Replacements in a minibinder against a Bacteroidota DUF218 domain-containing protein

The target, a DUF218 domain-containing protein from Bacteroidota: MNNIILVLGAPNDAQGNLTTMAQDRLNCAFNLHLANPGFKILCTGGFGAHFNITEKPHYFYAYQFLMERGVPEQALEEGILSTNTITDFQLVKELVWQKKPDLLIVITSDFHMERAQILYSRYLNYPKVMFVPAISSLAKEDITRLIEHESRAKEILRKDIHMP

The starting minibinder, 88 residues long: MEIEVYRIDDDGNPTPDLDAPLVRAVLIDGDDRQTATLILDRPGQVMAAVFEVDDELVAIEVTRNDDGTLSVELVDTPPQPTIRVRGN

Structure prediction before any mutation:
């Protein structure tokens, strides 16, 4: 069996410390890998002014987090140098369609999942997929702000549906 | 073939405690058994257990509902096992 957990990157700070958002996604991936140890893990996230301004890609810090918790290095795929959710799926598309996993599990934050699924169907669209939301541990006011942002972004995507 | 899903305590024994975070999924195919242990410690959490039977993937999605009960659905893959959720 050839199975992949795809974890969408979230911000890290200027010292390379993962945000709560990033850690929630990675803890979800870790727990999923513990339950299903044959899965490979593929993390996305390169560089960006509001995402990662360090000299190492975001996925480097994500992989450190997982290895510190006991995920073997051989379970980790080469990370993806994406800059946003669209490039997450665009850059992963060729790898996934070449590897033809028996199941692709996509992890992102619970509040982001609906927009991620719209973008997934548009830019990656691999059929053997399952989506697993990482339940956010952020403060309620931060979650509310993020939900409002997602609502605006989803409205833009719905109005632009003419762009297959 | 069937899949049983139930909560376990810290000693690995089945428990009726809806607050217990550990969930065991067991695929039973004749004399063969495959086991996965899932962590579902918050309402709304979703996890997966993925098994292999005769070179085919058998996968379930397990959701922890707001009332603590578990919902289990097959991911659309053959073969189609019978699912039994205990202690719900």
């Amino acid at each position: 069996m050839n199975n992949i957990i795809l974890v969408l990157g979230a911000p890290n700070d200027a010292q390379g410390n993962l945000t709560t958002m990033a850690q929630d996604r990675l803890n979800c991936a870790f727990n999923l890998h513990l339950a299903n140890p044959g899965f490979k893990i593929l993390c996305t996230g390169g560089f960006g002014a509001h995402f990662n301004i360090t000299e190492k890609p975001h996925y480097f810090y994500a992989y450190q987090f997982l290895m510190e918790r006991g995920v073997p290095e051989q379970a980790l795929e080469e990370g993806i140098l994406s800059t946003n959710t669209i490039t997450d799926f665009q850059l992963v598309k060729e790898l996934v369609w070449q590897k033809k996993p028996d199941l692709l599990i996509v992890i992102t934050s619970d509040f982001h999942m609906e927009r991620a699924q719209i973008l997934y169907s548009r830019y990656l669209n691999y059929p053997k997929v399952m989506f697993v939301p990482a339940i956010s541990s952020l403060a309620k006011e931060d979650i509310t702000r993020l939900i409002e942002h997602e609502s605006r972004a989803k409205e833009i995507l719905r109005k632009d549906i003419h762009m297959p | 073939m069937e899949i049983e899903v139930y909560r376990i305590d810290d000693d690995g024994n089945p428990t009726p405690d809806l607050d217990a975070p550990l969930v065991r999924a067991v695929l039973i195919d004749g004399d063969d058994r495959q086991t996965a242990t899932l962590i579902l410690d918050r309402p709304g959490q979703v996890m997966a257990a993925v098994f292999e039977v005769d070179d085919e993937l058998v996968a379930i999605e397990v959701t922890r509902n707001d009332d603590g009960t578990l919902s289990v659905e097959l991911v659309d893959t053959p073969p189609q096992p019978t699912i039994r959720v205990r202690g719900n």

The site combined a target helix carrying Asn31, Leu32 and Ala35, strands carrying Leu103 and Met130 through Pro133, and loop residues including Met1, Asn36, Phe39, Asp102 and Ile135. The binder met it mainly with strands 4 and 5, and the backbone of its Ala48 and Val50 hydrogen-bonded to target Asn36. All structures and outcomes here were computed, and none was measured in an experiment.

1. The first replacement was Met47Asn in binder strand 4, where the methionine had rested against target Asn31 and Leu32. The call on predicted binding: better. Asn47 only grazed the target helix, while binder Leu38, Val50 and Val75 picked up contacts with target Ala35, Leu103 and Met130, respectively. A shorter side chain probably let the surrounding surface settle closer. This design became the parent sequence, the basis for further replacements.

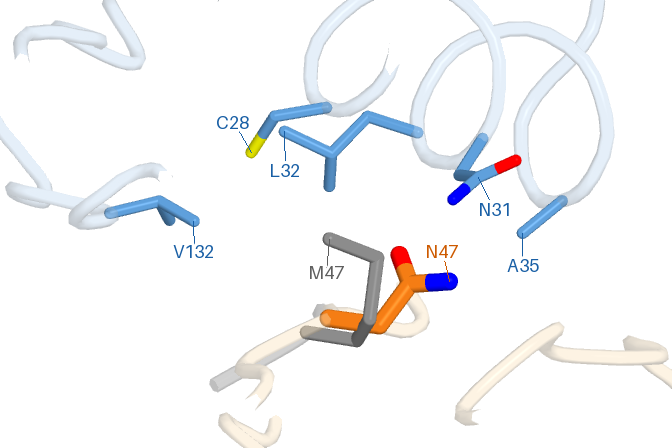
Met47Asn, with the old side chain in gray, the new one in orange, and target residues including Asn31, Leu32 and Ala35 in blue. Here and below, any dashes link polar atoms that lie close in one sampled model; the text counts only contacts that most of the models share.

2. Leu57Ile changed a strand 5 leucine that touched target Met1, Asp102 and Leu103. Introduced into this binder, it was a neutral change for predicted binding. Isoleucine kept the first two contacts and lost Leu103, which suggested that this spot tolerated either branching pattern in a hydrophobic side chain. The parent sequence stayed as it was.

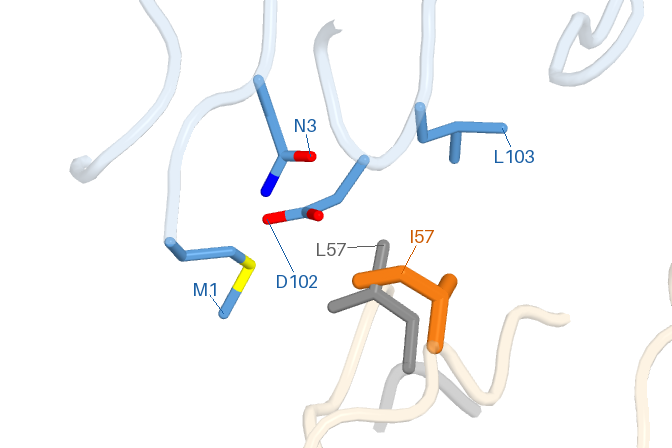
Leu57Ile beside target Met1, Asn3, Asp102 and Leu103.

3. Ala36Ile and Asn47Phe came together. Binder Ala36, in strand 3, had just brushed target Ala35, and Asn47 lay lightly against the same helix. So here was the deal with this variant: it was predicted to bind far worse. No reliable bound arrangement emerged, and the pair was dropped. Extra bulk facing the helix was a plausible cause, though either replacement could have been responsible.

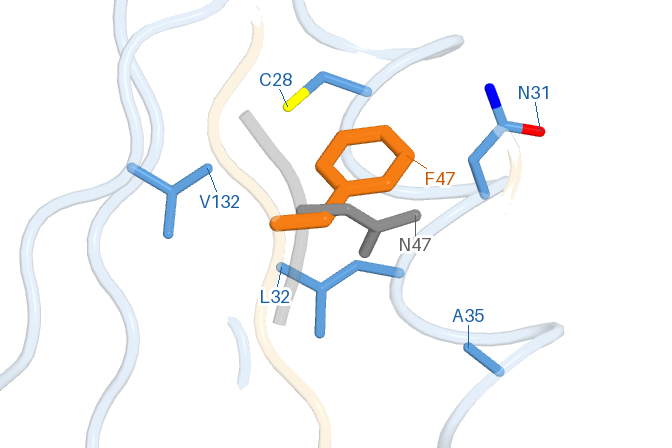
Asn47Phe with target Cys28, Asn31, Leu32, Ala35 and Val132.

4. Ile39Thr altered a strand 3 residue lying against target Asn31 and Leu34. With it came Arg42Lys, in a loop where the arginine hydrogen-bonded to the backbone of target Ile135 and Ser136 and touched Ser137. Following these replacements, the complex showed essentially unchanged predicted binding. Thr39 still met target Asn31, while Lys42 lost the hydrogen bonds and only skimmed Ser137. Those bonds apparently contributed little, perhaps because water competed for them. Neither replacement was kept from this design.

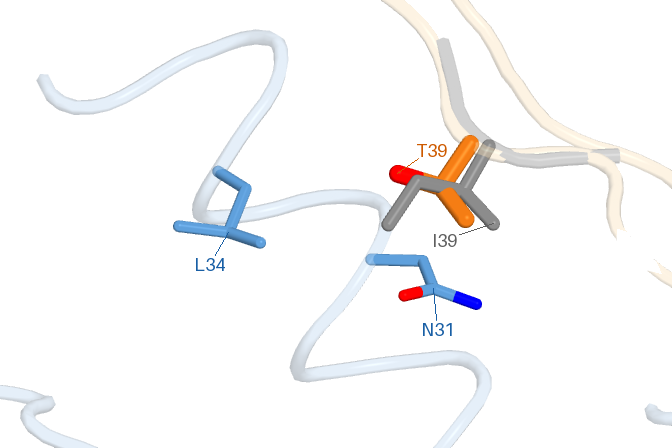
Ile39Thr next to target Asn31 and Leu34.

5. This design combined Ala36Gly, near target Ala35, with Val46Gln, Ala48Phe and Val50His along strand 4. Val46 had contacted target Val132 and Pro133, Ala48 had met Met130, and Val50 had sat against Asn36, Phe39 and Leu103. The computed call: far worse. The binder could not be placed with confidence, and the design was set aside. Putting larger or more polar groups all along the central strand probably spoiled its fit, but no single replacement could be blamed.

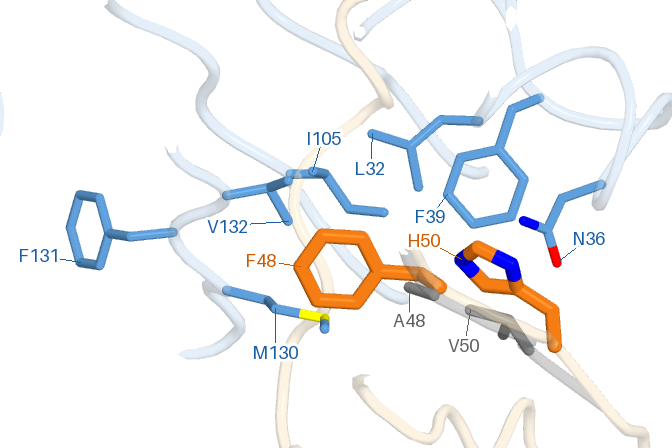
Val50His and Ala48Phe laid onto the parent's pose, with target residues including Leu32, Asn36, Phe39 and Met130.

6. Next came Arg42Gln, Glu52His, Leu57Ile and Glu61Asp. On the target, Arg42 had reached the Ile135 loop, Glu52 had touched Met1, Leu57 had touched Met1, Asp102 and Leu103, and Glu61 had lain against Met130. Introduced together, they were a large setback for predicted binding and were discarded. There was no trustworthy pose to explain why. Leu57Ile had been harmless alone, so suspicion fell on the other three or on the combination.

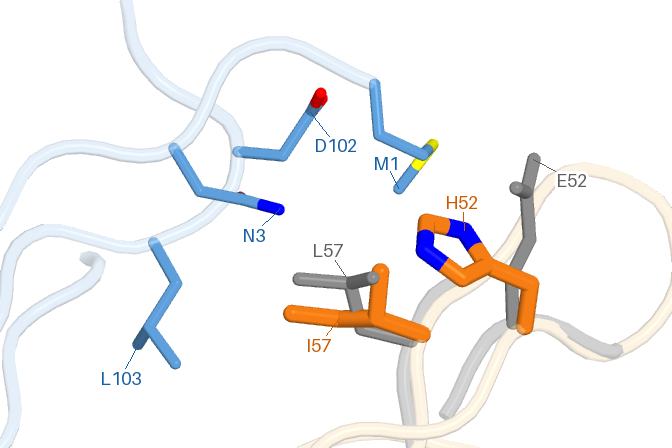
Leu57Ile and Glu52His laid onto the parent's pose, near target Met1, Asn3, Asp102 and Leu103.

7. Val46Thr, Leu57Ile, Glu61Arg and Pro79Leu were made at once. Val46 had contacted target Val132 and Pro133, Leu57 the patch around Met1, and Glu61 Met130, while binder Pro79 sat in a loop without steady target contact. Here was the deal with this variant: it was expected to bind better. Thr46 and Ile57 preserved the old contacts, and Leu79 found no lasting partner. Arg61 lay across target Met130 and Val132 and hydrogen-bonded to the backbone of Phe131. Arginine's long stem and hydrogen-donating tip offered a plausible explanation, although it was not tested alone. Binder Leu38 lost its contact with target Ala35, and Arg42 its bond to target Ile135. All four replacements entered the parent sequence.

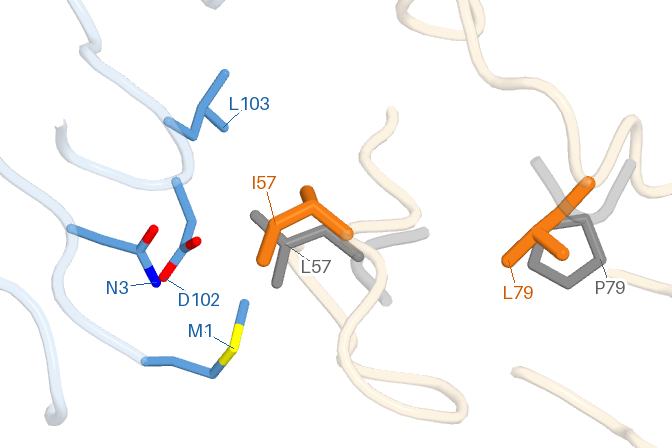
Leu57Ile and Pro79Leu, shown with target Met1, Asn3, Asp102 and Leu103.

8. Ala48Thr changed the strand 4 alanine that touched target Met130 and bonded through its backbone to Asn36. Following this replacement, the modelled complex showed severely impaired binding. Thr48 kept both interactions and added target Leu32, but binder Thr46 came off target Val132 and Pro133, and Arg61 came off Met130. The branched side chain seemed to prop its neighbours away from the target strand. Alanine stayed.

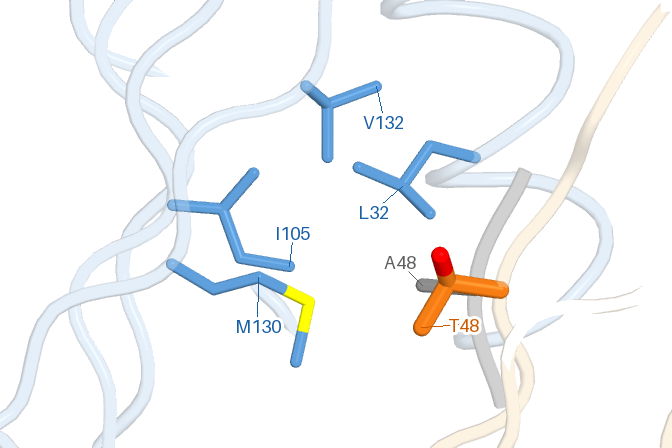
Ala48Thr among target Leu32, Ile105, Met130 and Val132.

9. This design carried Ala36Ile, Thr46Asn, Val50Thr and Asp55Asn. Binder Ala36 had grazed target Ala35, Thr46 had met Val132 and Pro133, and Val50 had met Asn36, Phe39 and Leu103; the binder's loop residue Asp55 had no regular contact. The predicted call: far worse, with no dependable bound structure. A hydroxyl beside target Phe39 and Leu103 may have been costly, and Ala36Ile had also appeared in design 3, but the causes could not be separated. Nothing was carried forward.

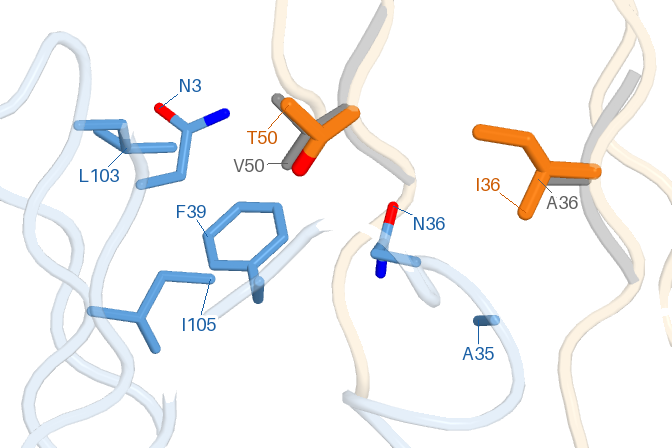
Val50Thr and Ala36Ile laid onto the parent's pose, with target residues including Ala35, Asn36, Phe39 and Leu103.

10. Ile39Thr, Thr46Gln, Arg61Glu and Asp76Asn were tried together. Ile39 had touched target Asn31, Thr46 and Arg61 had covered target Met130 through Pro133, and binder Asp76 had no steady partner. In this binder, the set was a neutral change for predicted binding. Thr39 kept target Asn31, but Gln46 held only Pro133 and Glu61 only Met130. New hydrogen bonds to the target backbone may have compensated, from Asn76 to Val129 and from Arg42 to Ile135 and Ser136. Arg61 thus looked dispensable in this setting, though the parent sequence was retained.

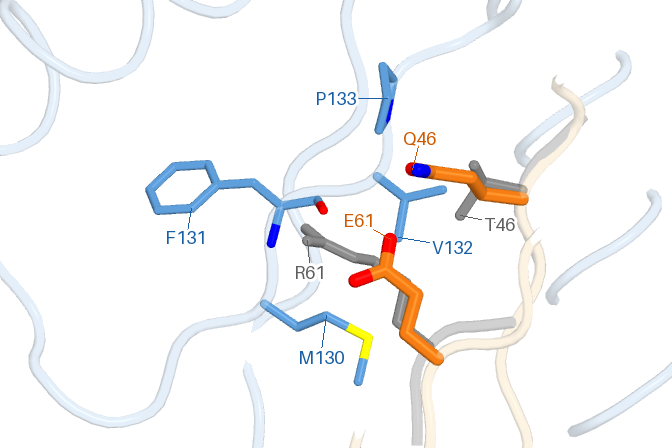
Arg61Glu and Thr46Gln along target Met130, Phe131, Val132 and Pro133.

11. The replacements here were Gln45Ser, Thr46Val, Ala48Tyr and Arg61Ile. Gln45 had brushed target Ile135, and the other three had lined the target's Met130 to Pro133 stretch. The deal with this variant: it was predicted to bind far worse. Tyr48 reached target Leu32, Met130 and Val132, but Ser45, Val46 and Ile61 made no steady contact. Binder Ile39, Ile57 and Val75 also lost contacts, and Glu52 came near the like charge of target Asp102. Since valine had fitted at position 46 before, a tyrosine wedge was a reasonable guess, possibly compounded by losing the arginine. The design was dropped.

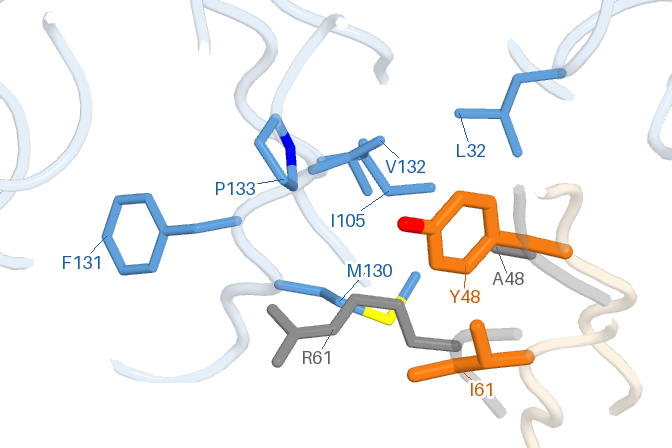
Ala48Tyr and Arg61Ile with target Leu32, Ile105 and Met130 through Pro133.

12. Ile39Thr was paired with Val75Gly. Ile39 had leaned on target Asn31, and Val75, in a binder loop, on target Met130. Following the two replacements, the complex showed improved predicted binding. Thr39 still touched Asn31, Gly75 hardly reached Met130, and binder Ala59 took over from Ala48 against that methionine. Removing the valine may have let strand 5 sit closer. Ile39Thr had appeared in two neutral designs, which pointed toward the glycine without proving it. Both joined the parent sequence.

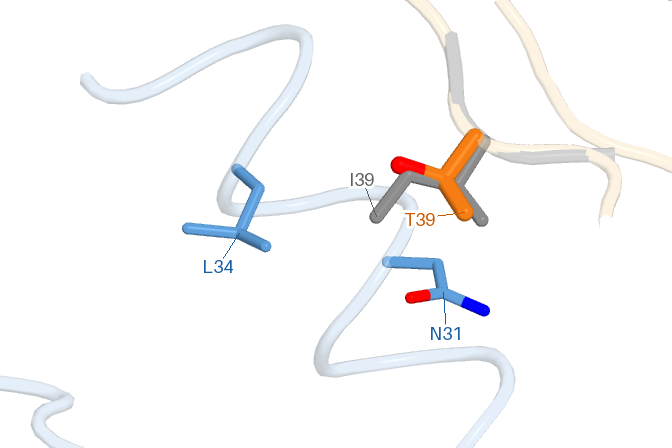
Ile39Thr alongside target Asn31 and Leu34.

13. Glu52Ile replaced a strand 4 glutamate that touched target Met1. The call on modelled binding: no real difference. Isoleucine made the same contact, so this spot at the target's N-terminus seemed to accept either a charged or a hydrophobic side chain. Glutamate remained.

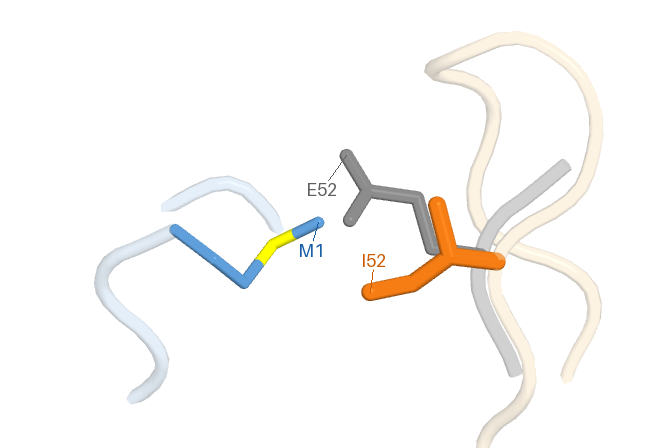
Glu52Ile beside target Met1.

14. Gly44Val, Gln45Gly, Ala48Val and Ala49Ile all fell in strand 4. Gly44 had skimmed target Ile135, Gln45 both Asn31 and Ile135, and Ala49 Asn36, while Ala48 now rested on target Leu32. Introduced into this binder, the set was a setback for predicted binding. Val44 gained target Asn31, Val48 met Leu32, Ile105 and Met130, and Gly45 and Ile49 had no lasting contacts. Meanwhile, Thr46 left target Val132 and Pro133, and Val50 lost its backbone bond to Asn36. The resemblance to design 8 suggested crowding at position 48, although the other replacements may have contributed. None was kept.

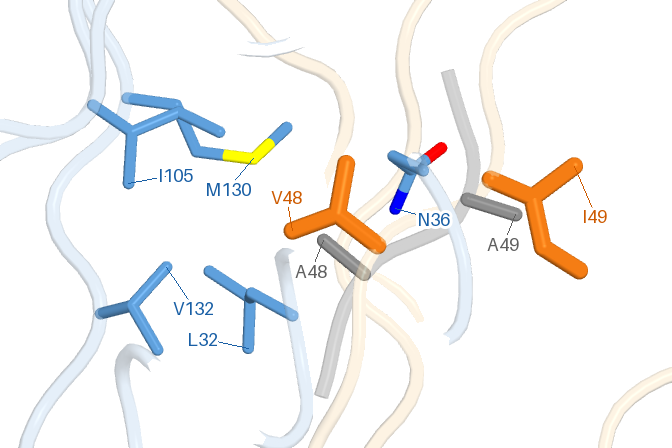
Ala48Val and Ala49Ile with target Leu32, Asn36, Ile105, Met130 and Val132.

15. Arg42His came with Val50Trp. By now Arg42 only brushed the target's Ile135 to Ser137 loop, whereas Val50 still nestled against target Asn36, Phe39 and Leu103. So here was the deal: this variant was expected to bind far worse, and it yielded no convincing pose. Tryptophan was probably too large for the valine's space, though a role for the histidine could not be excluded. The parent sequence stood.

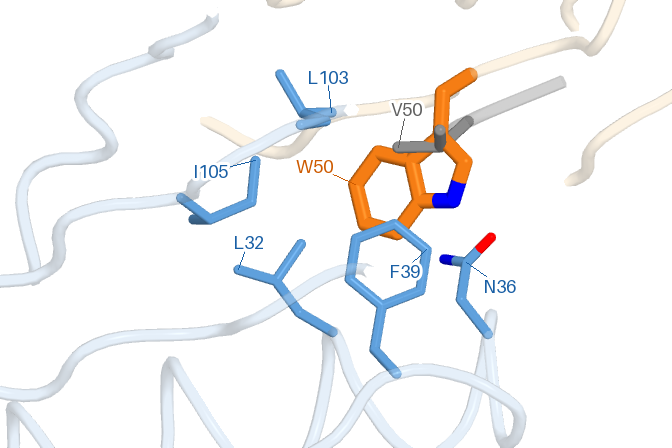
Val50Trp amid target Leu32, Asn36, Phe39, Leu103 and Ile105.

16. Ala48Gln changed only the alanine lying against target Leu32 and bonded to Asn36. Following this replacement, the complex showed greatly impaired predicted binding. Gln48 kept both interactions and reached target Val132, but the binder shifted, pulling Thr46 off target Val132 and Pro133 and Ala59 off Met130. Even a flexible side chain apparently took up too much room here, and the replacement was rejected.

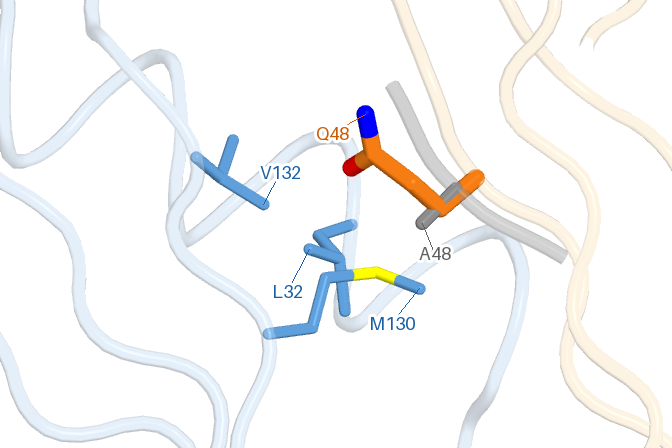
Ala48Gln near target Leu32, Met130 and Val132.

The best overall was design 12, which carried Ile39Thr, Val46Thr, Met47Asn, Leu57Ile, Glu61Arg, Val75Gly and Pro79Leu. It was predicted to bind far better than the starting binder, with a confidently modelled interface.

Its sequence: MEIEVYRIDDDGNPTPDLDAPLVRAVLIDGDDRQTATLTLDRPGQTNAAVFEVDDEIVAIRVTRNDDGTLSVELGDTPLQPTIRVRGN

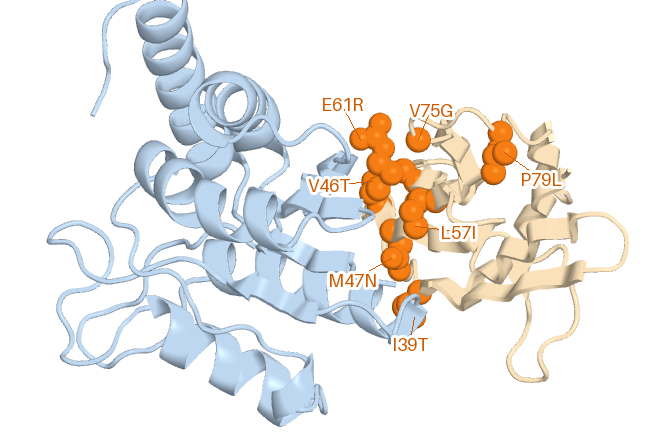
The whole final complex, with the target in pale blue, the binder in pale orange, and side chains that differ from the start as orange spheres.

The predictions favored a binder whose strands 4 and 5 lay close against the target, with the backbone at positions 48 and 50 hydrogen-bonded to target Asn36. The clearest preference was for alanine at binder position 48: every design with something larger fared worse, including two in which nothing else changed. Valine suited position 50, against target Phe39 and Leu103, although histidine, threonine and tryptophan were only tried alongside other replacements. At position 47, facing the target helix, asparagine was favored over methionine.

Around that core, the predictions accepted threonine or valine at binder position 46 against target Val132 and Pro133, and leucine or isoleucine at 57 against the patch around target Met1. The best design covered target Met130 with Ala59 and Arg61 and had glycine nearby at 75, though the arginine and glycine were each introduced as part of a group. Binder positions 39 and 52 seemed tolerant, as did 42 toward lysine. The main thing to avoid was added bulk in the middle of strand 4, where a larger side chain could gain contacts of its own while costing its neighbours theirs.